# Side-chain replacements in a minibinder against an MBL fold metallo-hydrolase

A binder at this site on the MBL fold metallo-hydrolase from Deferribacterales faces two kinds of chemistry. A helical stretch presents leucine and phenylalanine beside polar amides and a histidine, while nearby loops mix aromatic rings with charges of both signs. The problem is to cover the nonpolar surface without stripping polar groups of water and leaving them unpaired.

Target sequence: MKLEHMVVRPLFVNCFFLSDDEGNLVIFDPGGDADLIINKIETENLKPKMILNTHGHFDHIGAVSELKEKYNIPFYIHKDDEFLLGQSRNHAALFGAEPAPVPTADRYVKDGDEIEFGGGKIKVLHTPGHTPGGVCYFIERVNAVITGDTLFCEGVGRSDFPYADHSQLIEGIAHKLLTLDDSVTVHPGHEEFSTIGWEKNNNPYLKRL

Starting minibinder, 69 residues: MEKTLEEYTEIFRNIVENGSKSDDMPEILDMAVSFFLREYRRTRNKQVGLRYQAIQKVATEYREEKAKQ

Structure prediction before any mutation:
């Protein structure tokens, strides 16, 4: 089982690719560059099975509709972020992205869900506060947690949106993420990776925990 | 294709009018202002600089219009 990433435009989102030994594939947060994502899938002979999103902001969903239709695969998101999907075309256009069809959720994830993949499980941790439906995906087989815009290397997601809640975000990080093993690698929606242990000791937004 | 400041301003105005019902539009516009400023500083590309000026103007107009209610 292997976890890879591609940085996609317009906002340089980390799109993640989880593949098993048979080339079955889960795609996380395909935020844009659908053509480059499709090229990777085709040249590596990968077999997409599903799209799992951390949250519904426009820069994390830009390639969802195209991948969904090309590969006939379901798109999962937490229900509380469904309202964000309809806003994505106008928001993306401000950053110069080509309009894409608004994606529709095929299925929902919720806190505590376990999704079977590659003989292991993808565990869903609901961590609202950046958005109401923000989730993290913990993948024990690769010792990684995909955190979207909840936890960054020495940062946390912005919480100034009208639907956001900073206290809620910090509580979710403390109870759902900092309780993971210190060696677990943090795979955020933007920028560099770190570990749970590093964030416990060095993240300025988590000092009072 | 290169554009003038006025052309970029009109493009952004049209996009904002289509999305003006979004409750988070002020925050999205702030993101766009910050994004183009960082990209201009990184690239020194004149066209990116014009986008920054245009989106900054449109973001200011949007806040002033919302303040009037």
């Amino acid at each position: 089982m292997k976890l890879e990433h591609m940085v996609v435009r317009p906002l340089f989102v980390n799109c993640f690719f989880l593949s098993d030994d048979e080339g079955n594939l889960v795609i996380f947060d395909p935020g844009g560059d659908a053509d480059l994502i499709i090229n990777k899938i085709e040249t590596e002979n990968l077999k997409p099975k599903m799209i799992l999103n951390t949250h519904g902001h426009f820069d994390h969903i830009g390639a969802v509709s195209e991948l969904k239709e090309k590969y006939n695969i379901p798109f999962y998101i937490h229900k509380d972020d469904e309202f964000l999907l309809g806003q994505s075309r106008n928001h993306a256009a401000l950053f110069g992205a080509e309009p894409a069809p608004v994606p529709t959720a095929d299925r929902y994830v919720k806190d505590g869900d376990e999704i079977e993949f590659g003989g292991g499980k993808i565990k869903v941790l609901h961590t609202p506060g950046h958005t109401p439906g923000g989730v993290c995906y913990f993948i024990e087989r690769v010792n990684a947690v995909i955190t979207g815009d909840t936890l960054f290397c020495e940062g946390v997601g912005r919480s100034d949106f009208p639907y956001a809640d900073h206290s809620q975000l910090i509580e979710g990080i403390a109870h759902k993420l900092l309780t993971l093993d210190d060696s677990v690698t943090v795979h955020p929606g933007h920028e560099e990776f770190s570990t749970i242990g590093w964030e416990k000791n060095n993240n300025p937004y988590l000092k009072r925990l | 294709m290169e554009k003038t400041l006025e052309e970029y301003t009109e493009i952004f105005r049209n996009i904002v009018e289509n999305g003006s019902k979004s409750d988070d539009m002020p925050e999205i516009l702030d993101m766009a202002v910050s994004f183009f400023l960082r990209e201009y500083r990184r690239t020194r590309n004149k066209q990116v600089g014009l986008r920054y000026q245009a989106i900054q103007k449109v973001a200011t107009e949007y806040r002033e219009e919302k303040a009037k209610q």

All structures, and all gains, losses and neutral effects, are computational estimates rather than measurements. Each mutant is made from the running best, initially the starting design, and every replacement is in the binder.

## 1. G19I and F36V

G19I with F36V is a large predicted regression from the running best. The binder's Gly19, in helix 1, grazes target Asn90, and its Phe36, in helix 2, rests against target Phe95. The mutant cannot be placed reliably on the target. Added bulk at 19 or loss of the ring at 36 could be responsible.

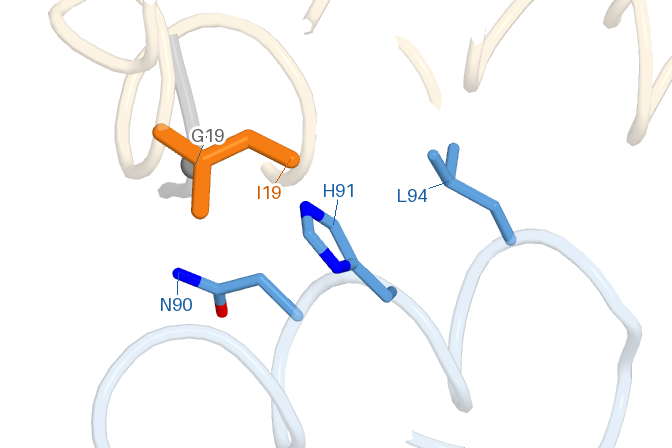
G19I beside target Asn90, His91 and Leu94, with the old residue gray, the new one orange and the target's residues blue. Throughout, dashed lines are the polar contacts of just the one model drawn; the text goes by what most predictions agree on, which may be fewer bonds.

## 2. I15F and E27T

The computed binding call for I15F with E27T is a large loss. In helix 1, Ile15 covers target Ala93 and Leu94, whereas phenylalanine meets Asn90, His91 and Leu94. In helix 2, Thr27 retains target Asp160 and Phe161 and hydrogen-bonds to the Asp160 backbone.

Binder Asp30 gains a salt bridge to target Arg158, but binder Ser22 and Asp24 lose their hydrogen bonds to target His91 and Tyr163. The larger ring may disturb this loop, although neither replacement is tested alone.

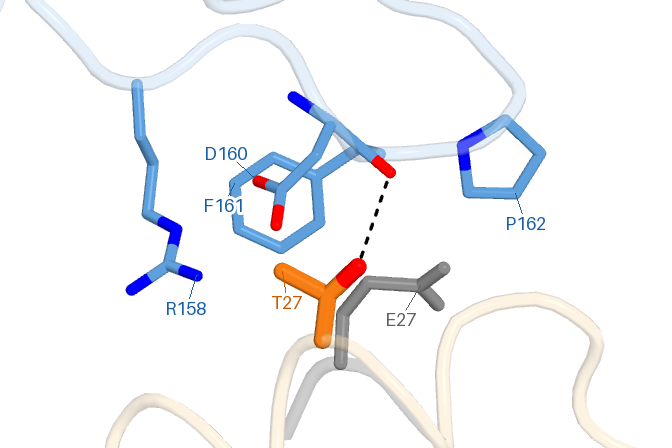
E27T with target Arg158, Asp160, Phe161 and Pro162.

## 3. D23E and E27R

In short, D23E with E27R is expected to bind worse. The longer Glu23, in the binder's loop, makes fuller contact with target Pro162. Binder Arg27 forms a salt bridge and a backbone hydrogen bond with target Asp160, but also approaches target Arg158. Repulsion between the arginines may outweigh the new attractions.

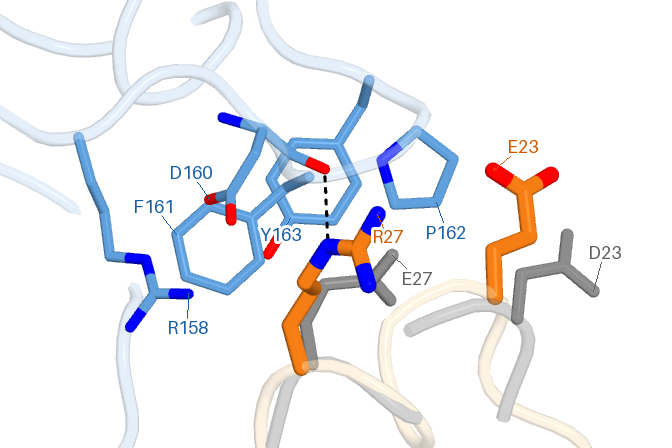
E27R and D23E near target Arg158, Asp160 and Pro162.

## 4. I15L and E39R

With I15L and E39R, the complex is predicted to form less readily. Binder Leu15 still covers target Ala93 and Leu94. In helix 2, Glu39 only brushes target Phe12, and arginine finds no lasting partner. These small contact changes do not explain the loss.

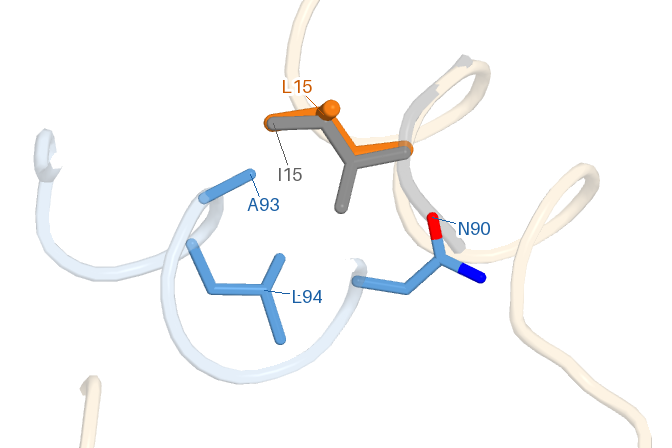
I15L beside target Asn90, Ala93 and Leu94.

## 5. D24H and E27K

D24H with E27K is modelled as a severe regression from the running best. The binder's loop residue Asp24 lies against target Pro162 and hydrogen-bonds to Tyr163, while its Glu27 meets target Asp160 and Phe161. No dependable arrangement emerges for the mutant. Removing both acids and adding a lysine may suit the target loop bearing Arg158 poorly.

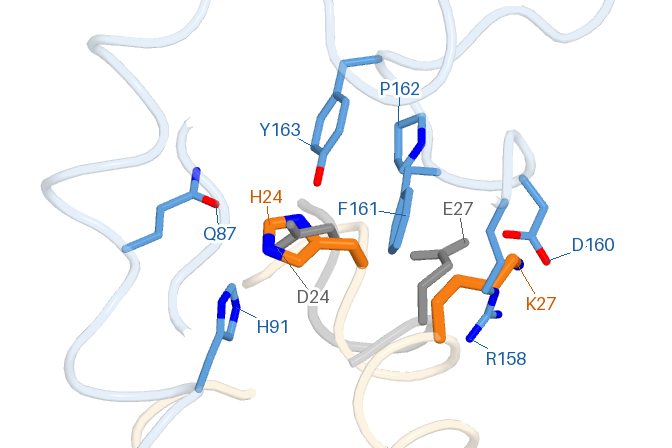
D24H and E27K with target His91, Arg158, Asp160 and Tyr163.

## 6. A32Q and E39Q

The predicted call for A32Q with E39Q is a heavy loss of binding. Binder Ala32, in helix 2, sits against target Phe95, whereas binder Glu39 is peripheral. The mutant's position on the target is uncertain. A long polar glutamine plausibly fits badly where a methyl group meets a ring, but the pair does not isolate that effect.

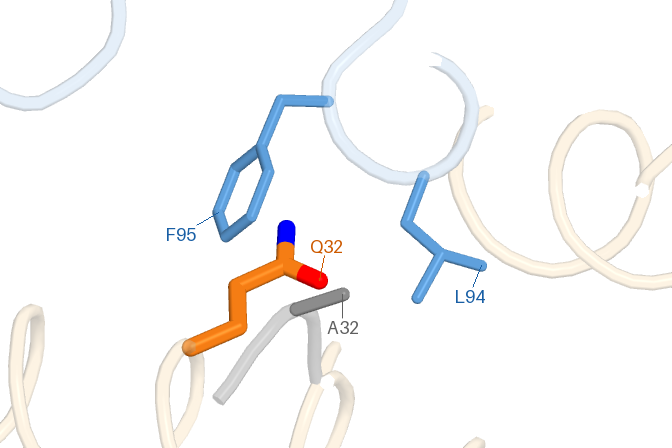
A32Q beside target Leu94 and Phe95.

## 7. I28T

Put briefly, I28T is expected to bind far worse. Both isoleucine and threonine at this helix 2 position touch target His91, and binder Met31 even gains contact with target Phe95, so the contacts alone offer no explanation. Threonine is smaller and more polar, and may fill this largely aromatic region less well while burying a hydroxyl.

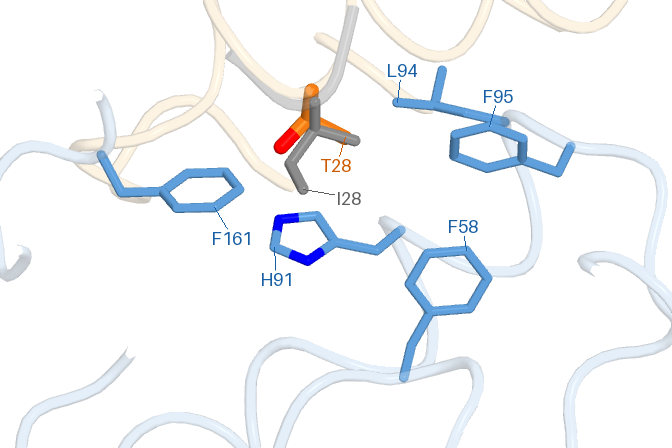
I28T among target Phe58, His91, Phe95 and Phe161.

## 8. S22F

With S22F, the complex is predicted to form more readily. Ser22, in the binder's loop, touches target Gln87 and hydrogen-bonds to His91. Phenylalanine gives up that bond but spreads across Gln87, Asn90 and His91, suggesting that broad contact can repay a lost hydrogen bond even on a polar surface.

Binder Asp24 also gains a hydrogen bond to target Gln87. Binder Met25 takes over from Leu29 against target Leu94, and binder Met31 leaves target Arg158. This mutant becomes the running best.

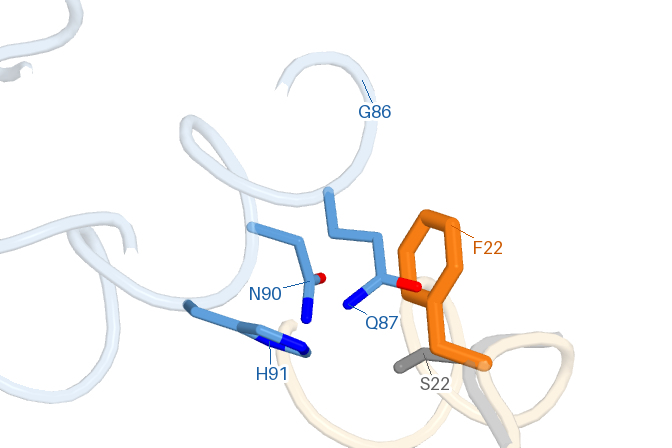
S22F with target Gly86, Gln87, Asn90 and His91.

## 9. D24S and M25A

D24S with M25A is computed to fall far below the running best. Beforehand, binder Asp24 hydrogen-bonds to target Gln87, His91 and Tyr163, and Met25 of helix 2 covers target Leu94. The mutant yields no trustworthy complex, perhaps because the shorter side chains cannot reach these partners.

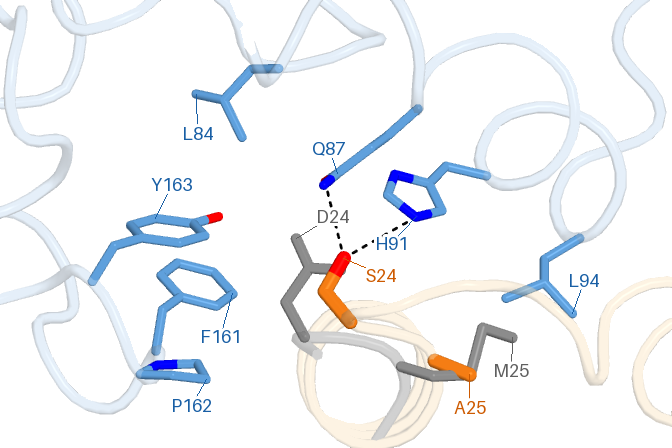
D24S and M25A near target Gln87, His91, Leu94 and Tyr163.

## 10. F22L and M25N

The modelled binding call for F22L with M25N is a large loss. Leucine removes the flat ring lying across target Gln87, Asn90 and His91, and asparagine puts an amide where methionine meets target Leu94. Either could be costly, and the bound geometry is too uncertain to say more.

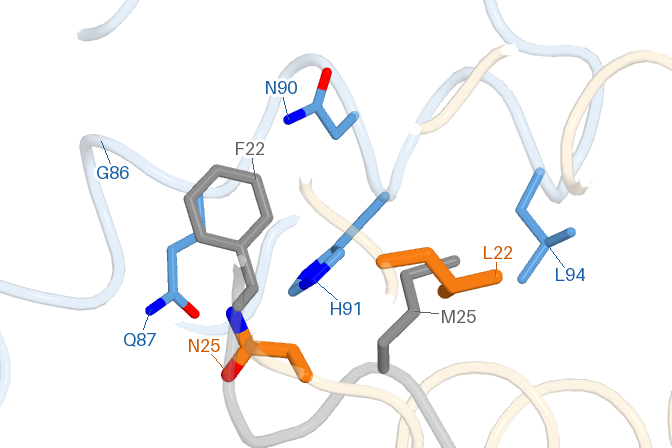
M25N and F22L with target Gln87, Asn90, His91 and Leu94.

## 11. N18E and I28M

In short, N18E with I28M is expected to bind better. Position 18, in helix 1, only skims target Asn90 before and after. Binder Met28 keeps target His91 and also reaches Phe161, while binder Met31 gains target Phe95 and Arg158.

The hydrogen bond to target Asn90 shifts from the backbone of binder Gly19 to that of Ile15. Binder Phe22 loses target His91, and binder Asp24 its bond to target Gln87. Methionine's flexible reach is a plausible source of the gain, though Glu18 may contribute. Both replacements join S22F in the running best.

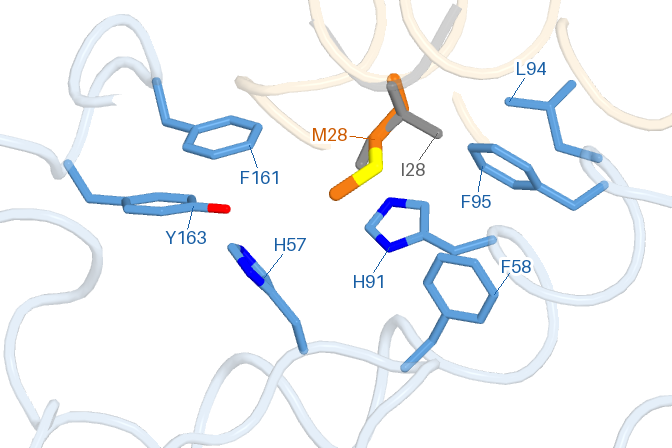
I28M among target Phe58, His91, Phe95 and Phe161.

## 12. F12E

With F12E, the complex is predicted to form about as readily. The binder's Phe12, in helix 1, leans on target Leu94, which glutamate scarcely reaches. Binder Arg51 gains a hydrogen bond to the backbone of target Ala93. Either this compensates or the ring contributes little, and the replacement is not kept.

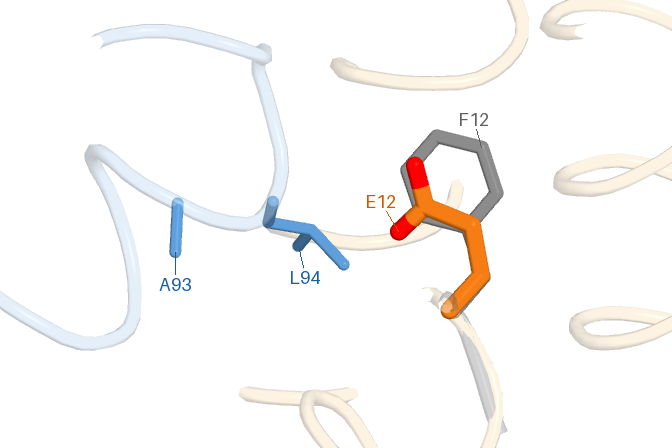
F12E beside target Ala93 and Leu94.

## 13. E27Q

E27Q shows essentially no predicted change from the running best. Glutamine preserves the contacts with target Asp160 and Phe161 and adds a hydrogen bond to the Asp160 backbone. The negative charge thus seems dispensable when side-chain shape is conserved. The binder retains Glu27.

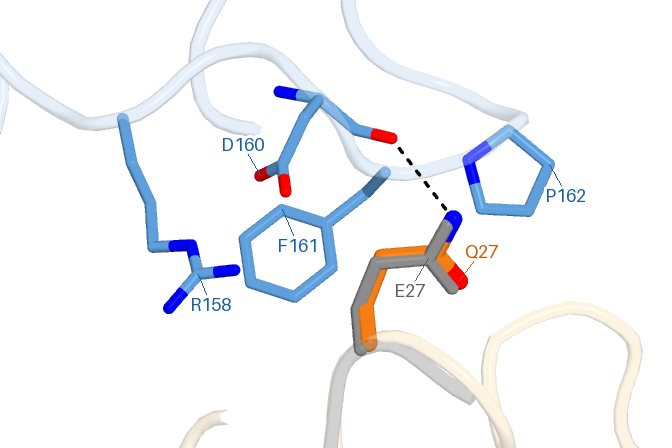
E27Q with target Arg158, Asp160 and Phe161.

## 14. I15V and F22M

The computed binding call for I15V with F22M is no appreciable change. Binder Val15 keeps the backbone hydrogen bond to target Asn90 and still covers Ala93 and Leu94. Binder Met22 meets target Gln87 and Asn90 as phenylalanine does. These nonpolar substitutes appear adequate together, but neither is carried forward.

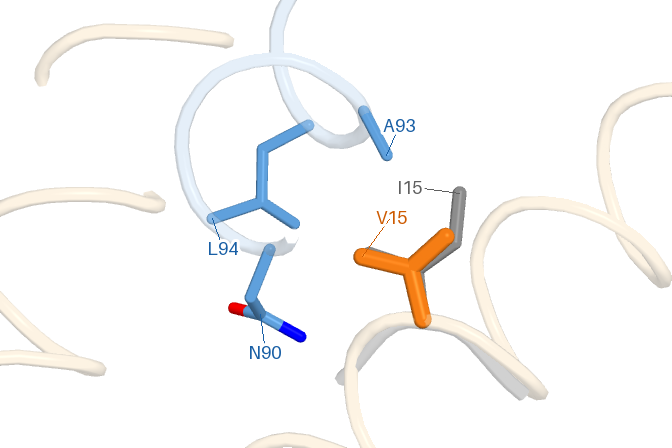
I15V beside target Asn90, Ala93 and Leu94.

## 15. I15Q and R42L

I15Q with R42L is a large predicted regression from the running best. Binder Gln15 retains target Asn90 and Ala93 but loses Leu94, although binder Met25 gains that contact. In helix 2, Arg42 grazes target Phe12, and leucine has no persistent partner. A polar group beside the nonpolar patch may be the cause, though removing the arginine could also matter.

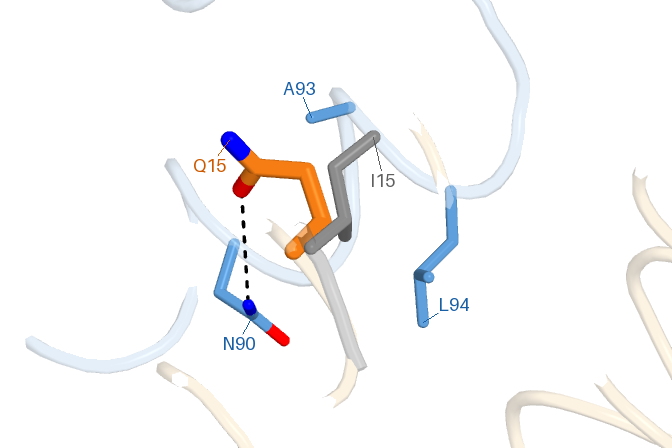
I15Q beside target Asn90, Ala93 and Leu94.

## 16. D24R

With D24R, the complex is predicted to form far less readily. Binder Asp24 hydrogen-bonds to target His91 and Tyr163 and lies against Pro162. Arginine bonds to target His57 instead, still touching His91 but abandoning Pro162 and Tyr163.

Binder Met28 moves from target Phe161 to Phe58 and Phe95, and binder Glu27 and Met31 lose target Asp160 and Arg158, respectively. The short carboxylate seems to hold the binder against this target loop in a way the long cation cannot.

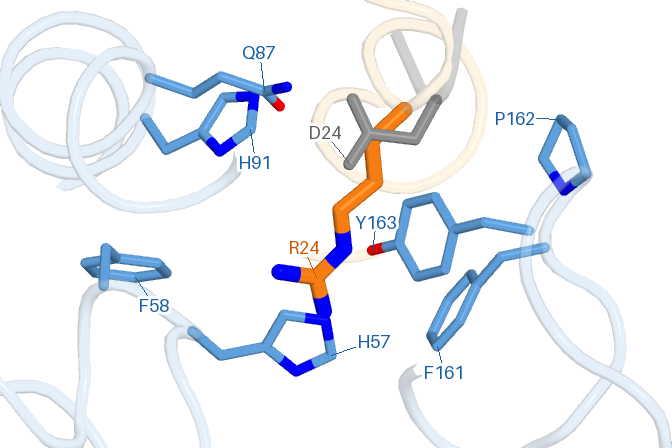
D24R among target His57, His91, Pro162 and Tyr163.

## The final design and what the site favors

The best design carries N18E, S22F and I28M. It is predicted to bind far better than the start, with a confidently modelled interface.

Final sequence: MEKTLEEYTEIFRNIVEEGSKFDDMPEMLDMAVSFFLREYRRTRNKQVGLRYQAIQKVATEYREEKAKQ

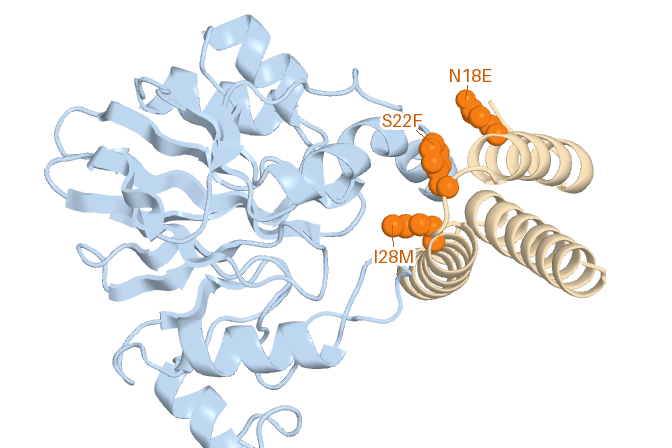
The final complex, with the target pale blue, the binder pale orange and side chains that differ from the start as orange spheres.

The predictions favor a nonpolar binder face over target Ala93, Leu94 and Phe95, supplied here by Phe12, Ile15, Met31, Ala32, Phe35, Phe36 and Ile55. Within it, position 15 suits isoleucine or valine, while 12 tolerates glutamate. They also favor a hydrophobic residue at 28, where methionine spans target His91 and Phe161, and a large nonpolar one at 22, over target Gln87 and Asn90. The main polar anchor appears to be binder Asp24, bonded to target His91 and Tyr163, and position 27 accepts glutamate or glutamine.

The predictions argue most directly against arginine at binder position 24 and threonine at 28. Less certainly, since the evidence comes from paired replacements, they discourage positive charge at 27, glutamine at 15 or 32, phenylalanine or leucine at 15, added bulk at 19, and smaller side chains at 25 or 36.